# Reading an antibody interface on acylphosphatase

A phenylalanine on a helix of acylphosphatase, right beside an arginine, marked the site we will look at. Acylphosphatase was our target, and the binder was an antibody Fv.

The target sequence: MKTRLHAYISGRVQGVAFRFFAQHEARVLGLTGWVSNLYDGRVEVVAEGEREQLEQFLAELKKGPRLARVEKVEITWEEFRDEFLEFSVEYSGY

The starting design: VH: QVQLVQSGAEVKKPGSSVKVSCKASGYTFTDYAISWVRQAPGQGLEYLGYIYAEYGFINYNDKFKGRVTITADKSTSTAYMELSSLRSEDTAVYYCARSNDDDLESALAVWGQGTMVTVSS VL: DVVMTQSPLSLPVTLGQPASISCRSSQSLLRSDGDDYLYWFQQRPGQSPRRLIYKASDRDSGVPDRFSGSGSGTDFTLKISRVEAEDVGVYYCMQYFQDKYTFGQGTKLEIK

Every structure and outcome here was computed, and none was tested by experiment. Binder residues carry VH or VL, while the others, like that phenylalanine, Phe20, belong to the target. Numbering is sequential along each chain. Each mutant was made from, and compared with, the best design so far, the incumbent.

## VH Asn100Ala and VL Arg31Lys

This pair was predicted to be detrimental to binding. It removed an amide from CDR-H3 and kept a positive charge in CDR-L1. Neither the start nor the mutant could be placed reliably on the target, so contacts offered no explanation.

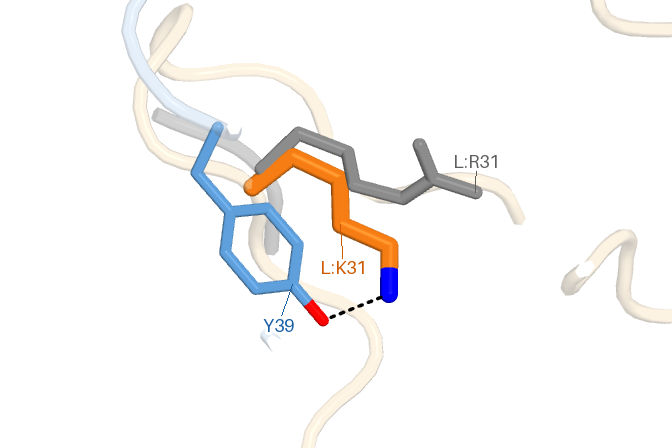
VL Arg31Lys near target Tyr39, with the old binder laid onto the new pose, the old side chain gray, the new one orange and the target blue. Throughout, dashed lines are the polar contacts of just the one model drawn; the text goes by what most predictions agree on, which may be fewer bonds.

## VH Asp31Asn

For VH Asp31Asn, the predicted change in binding was a decrease. CDR-H1 lost a charge while keeping its shape, so the charge may have mattered, although the pose remained uncertain.

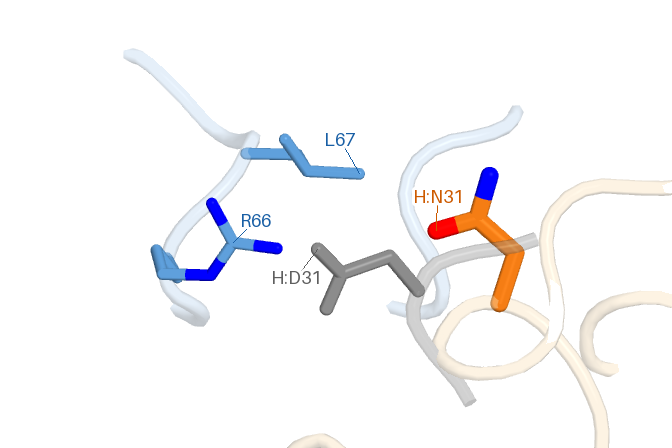
VH Asp31Asn with target Arg66 and Leu67.

## VH Asp31Thr and VH Tyr55Val

When the binder took on these two, the modelled result was a loss of binding. An acid and a CDR-H2 ring went together, and without a trustworthy pose neither could be singled out.

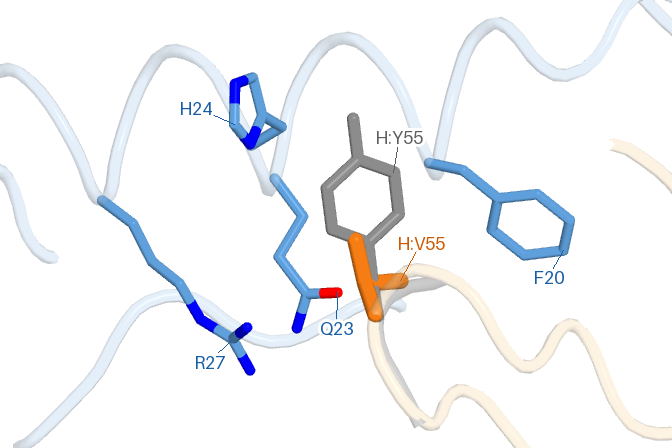
VH Tyr55Val near target Phe20, Gln23, His24 and Arg27, with the old binder laid onto the new pose.

## VL Asp33Leu

VL Asp33Leu was expected to benefit binding, and this mutant became the incumbent. A credible pose emerged, with the leucine against target Asp40. Plausibly, the substitution relieved repulsion between two acids while adding packing surface.

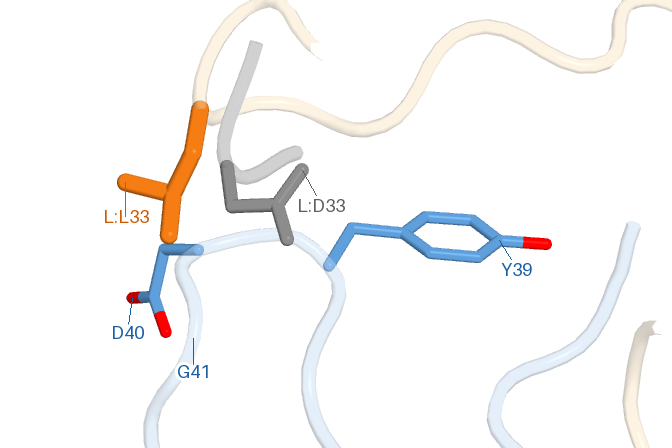
VL Asp33Leu near target Tyr39, Asp40 and Gly41, with the old binder laid onto the new pose.

## VH Ala33Gly and VH Tyr52Phe

Here the computed change in binding was a large increase, and both substitutions were kept. VH position 33 had no consistent target contact before or after, and VH Phe52 lay against Ala17 and Phe20 as the tyrosine had.

The contacts changed nearby: VH Tyr55 gained Ala17 and Pro65, while VH Phe57 traded Gln23 for Val89. Shedding a hydroxyl, a methyl or both may have let CDR-H2 settle onto this nonpolar patch.

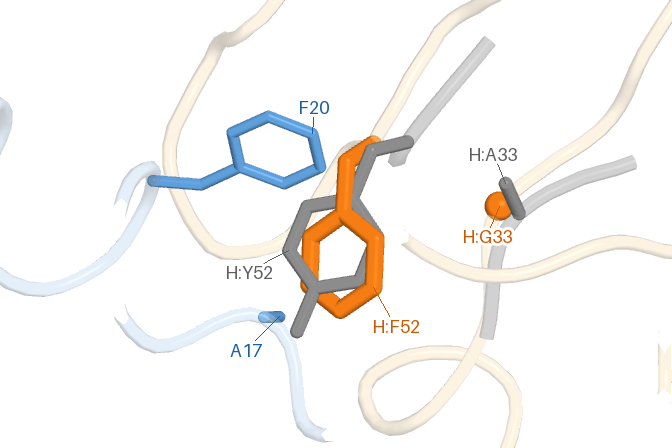
VH Tyr52Phe and VH Ala33Gly with target Ala17 and Phe20.

## VL Arg31Phe and VL Asp35Asn

With this pair, predicted binding improved, giving a new incumbent. VL Arg31 had rested on Tyr94, whereas the phenylalanine met Tyr39. VL position 35 made no lasting contact either way.

VL Leu33 gained a backbone-to-backbone hydrogen bond with Tyr39, VL Ser32 left Tyr39 to bond with Gln14, and VL Gln98 bonded to the Ser92 backbone. The aromatic pairing may have organized CDR-L1, though neither substitution was tested alone.

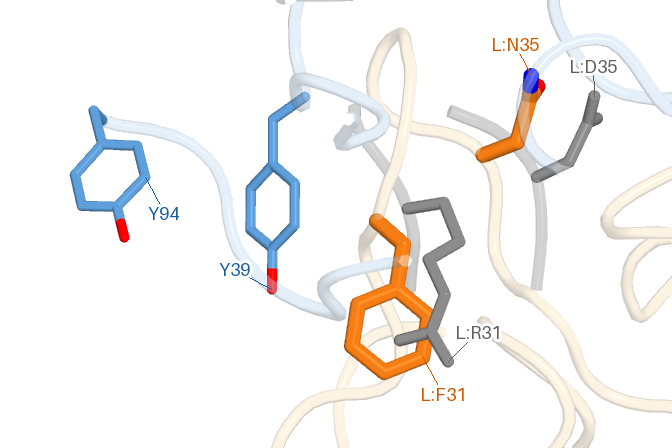
VL Arg31Phe and VL Asp35Asn with target Tyr39 and Tyr94.

## VH Phe52Trp and VH Phe57Arg

These substitutions were predicted to be highly detrimental to binding. The tryptophan kept Ala17 and Phe20, and the arginine kept Phe20 but exchanged Val89 for a hydrogen bond to Tyr91. Meanwhile VH Tyr50 lost Phe20, and VH Tyr55 lost Ala17 and Pro65. Added bulk or charge probably disturbed the neighboring rings.

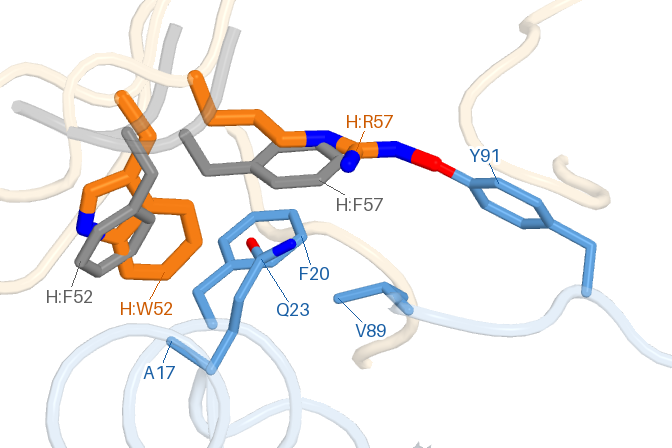
VH Phe57Arg and VH Phe52Trp with target Ala17, Phe20, Val89 and Tyr91.

## VH Tyr55Pro

The expected change in binding for VH Tyr55Pro was a steep decrease. The tyrosine had touched Ala17, Phe20, Phe21, His24 and Pro65, and the mutant had no dependable pose. Proline presumably could not fill that space, and may also have distorted the loop.

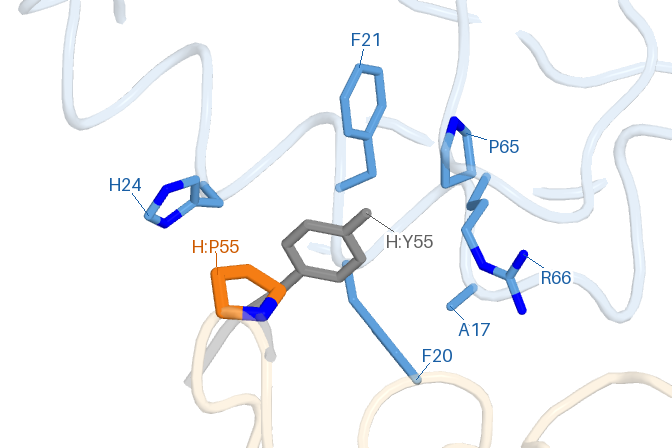
VH Tyr55Pro laid onto the earlier pose, near target Ala17, Phe20, Phe21, His24 and Pro65.

## VH Phe57Met and VL Leu33Asp

Giving the binder this pair brought a large loss of predicted binding. The methionine held Phe20 but touched Gln23 instead of Val89. The aspartate lay against Tyr39, without the leucine's backbone bond or its packing with Asp40 and Gly41.

The pose shifted too: VH Tyr55 left Ala17 and Pro65, and VH Asp102 gained packing with Arg19 but lost its bond to Asn37. Either substitution could have been responsible.

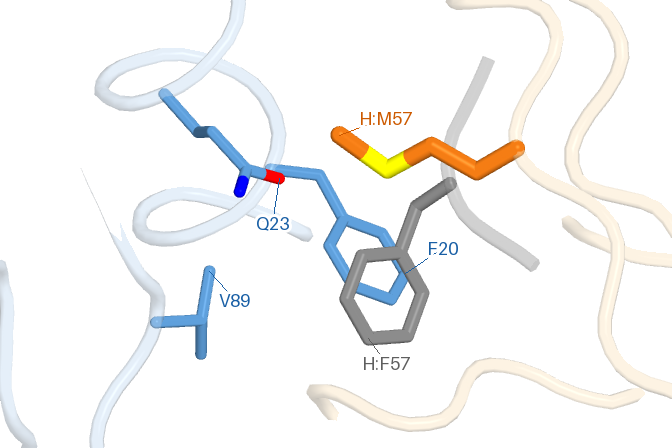
VH Phe57Met with target Phe20, Gln23 and Val89.

## VH Tyr55Trp

VH Tyr55Trp was modelled as unfavorable for binding. The larger ring retained Phe20, Phe21 and His24 but gave up Ala17 and Pro65, suggesting that fit mattered more than aromatic area.

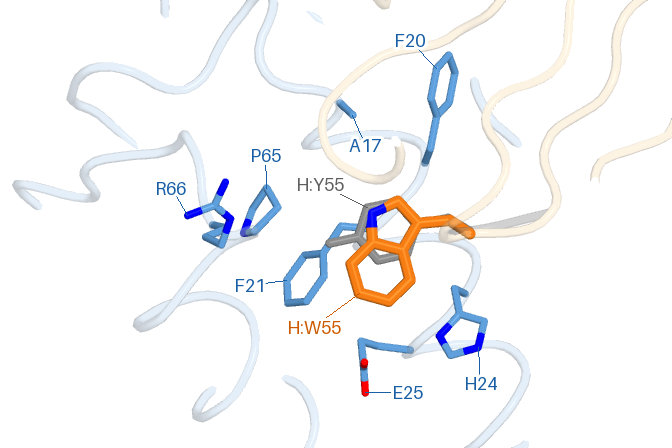
VH Tyr55Trp with target Ala17, Phe20, Phe21, His24 and Pro65.

## VH Phe57Met

For VH Phe57Met alone, computed binding decreased. Methionine again swapped Val89 for Gln23, while VH Tyr55 lost Ala17 and VL Gln98 lost its bonds to the Tyr91 and Ser92 backbones. A flexible chain apparently replaced the ring poorly. The drop was smaller than when VL Leu33Asp came with it, implying that the aspartate had done harm of its own.

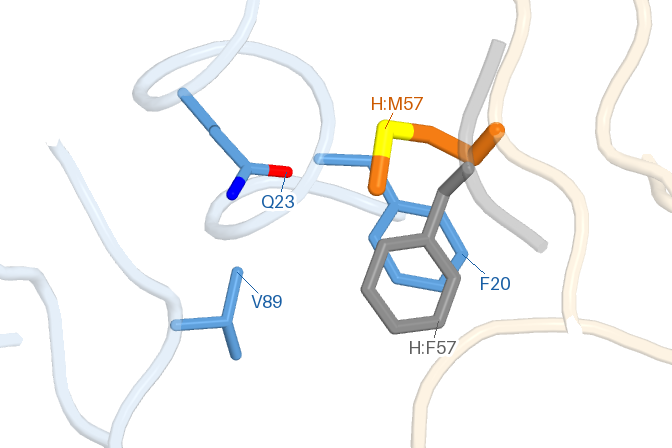
VH Phe57Met beside target Phe20, Gln23 and Val89.

## VH Tyr55Phe

When the binder took on VH Tyr55Phe, predicted binding was essentially unchanged, and the incumbent stayed. Phenylalanine kept all the tyrosine's partners, so the ring seemed to do the work and the hydroxyl looked dispensable.

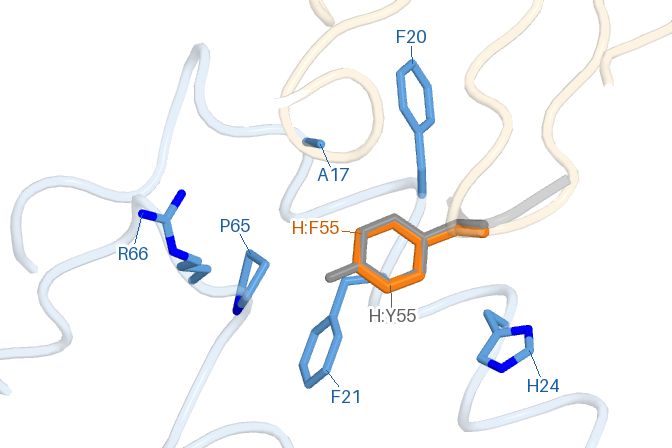
VH Tyr55Phe with target Ala17, Phe20, Phe21, His24 and Pro65.

## VH Asp103Leu and VL Phe97Val

This pair was expected to harm binding. VH position 103 lost Gly15, while VL position 97 had no regular target partner in either form. VH Asp102 lost its salt bridge to Arg19, and VL Gln98 its bonds to Tyr91 and Ser92.

New hydrogen bonds from VH Asp101 to Arg19 and VH Asp102 to Gly15, plus VL Phe31 packing against Ser92, apparently did not compensate. Either replaced residue may have supported its neighbors.

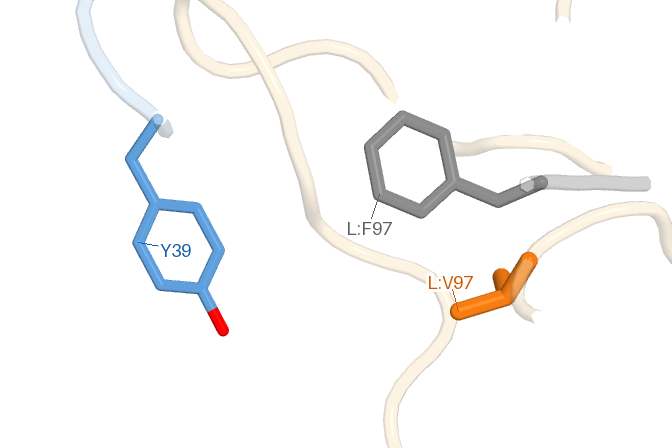
VL Phe97Val with target Tyr39.

## VL Leu33Asn

The modelled change in binding for VL Leu33Asn was a decrease. Asparagine only grazed Tyr39, losing the backbone bond and the packing with Asp40 and Gly41. VL Ser32 switched from Gln14 to the Tyr39 and Asp40 backbones, and VL Gln98 lost its bonds to Tyr91 and Ser92. Since asparagine is neutral, leucine probably offered nonpolar fit as well as the absence of charge.

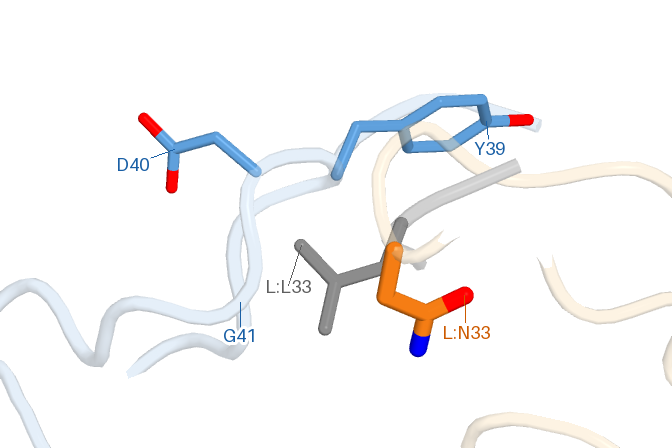
VL Leu33Asn with target Tyr39, Asp40 and Gly41.

## VH Phe57Asp and VH Asp101Met

With these two, the result was a severe loss of predicted binding, and no reliable pose remained. VH Phe57 had covered Phe20 and Val89. VH Asp101 had formed a salt bridge with Arg19, bonded to the Ala17 backbone and touched Gly15, Ala17 and Phe20. Putting charge on a nonpolar patch and removing it from a polar one could each have been costly.

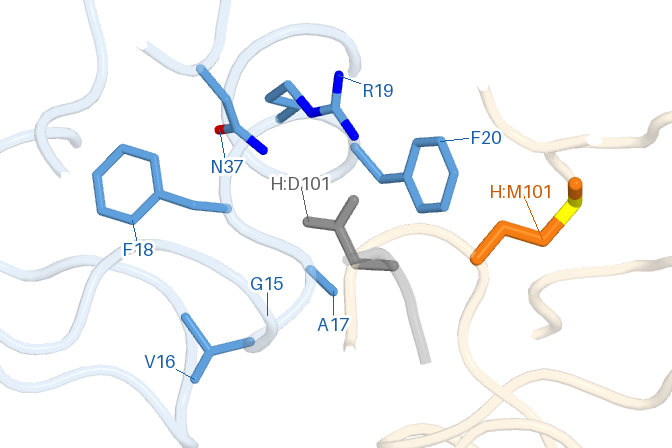
VH Asp101Met with target Gly15, Ala17, Arg19, Phe20 and Asn37.

## VL Phe31Tyr and VL Leu33Phe

Relative to the incumbent, this pair was predicted to weaken binding. VL Tyr31 still met Tyr39, but VL Phe33 kept only Gly41, and VL Gln98 lost its bond to Tyr91. The ring at VL position 33 may have been too bulky, although its effect was not isolated.

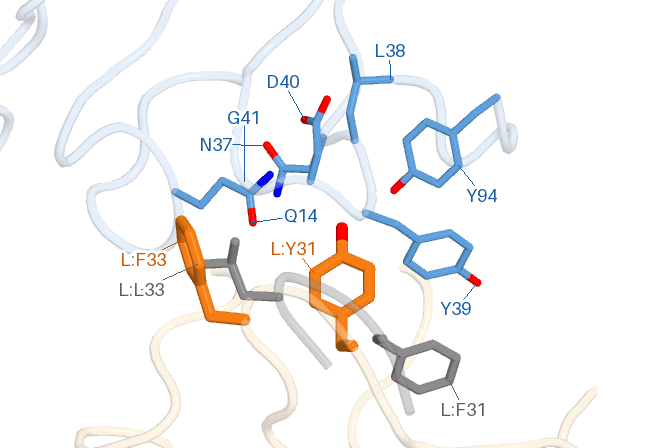
VL Leu33Phe and VL Phe31Tyr with target Tyr39, Asp40 and Gly41.

## What the target favored

The best design carried VH Ala33Gly and Tyr52Phe with VL Arg31Phe, Asp33Leu and Asp35Asn. It had a confidently modelled interface and was predicted to bind far better than the start.

Its sequence: VH: QVQLVQSGAEVKKPGSSVKVSCKASGYTFTDYGISWVRQAPGQGLEYLGYIFAEYGFINYNDKFKGRVTITADKSTSTAYMELSSLRSEDTAVYYCARSNDDDLESALAVWGQGTMVTVSS VL: DVVMTQSPLSLPVTLGQPASISCRSSQSLLFSLGNDYLYWFQQRPGQSPRRLIYKASDRDSGVPDRFSGSGSGTDFTLKISRVEAEDVGVYYCMQYFQDKYTFGQGTKLEIK

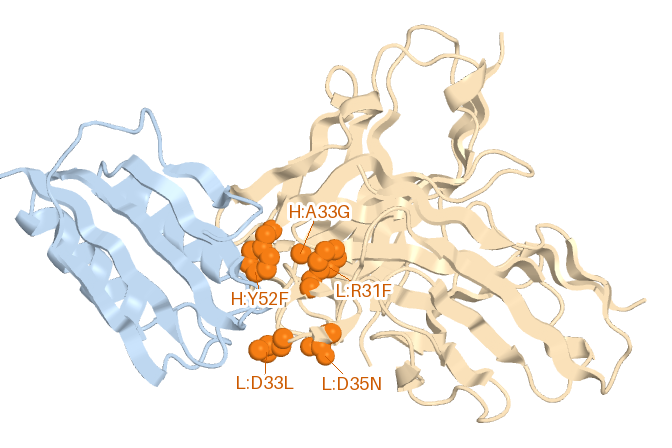
The final complex, with the target pale blue, the binder pale orange and side chains that differ from the start as orange spheres.

So what should you take away? Around target Phe20 and Ala17, the predictions favored single aromatic rings: VH Tyr50, VH Phe52, VH Phe57, and tyrosine or phenylalanine at VH position 55. At the target's arginines they favored acids, with VH Asp101, VH Asp102 and VL Asp99 pairing with Arg19, and VH Asp31 with Arg66. Along Tyr39 to Gly41, they favored leucine at VL position 33, accompanied by VL Phe31.

They argued against proline or tryptophan at VH position 55, methionine at VH position 57, and aspartate or asparagine at VL position 33. Less certainly, because those substitutions came in pairs, they also argued against charge at VH position 57 and against replacing the acids of CDR-H3.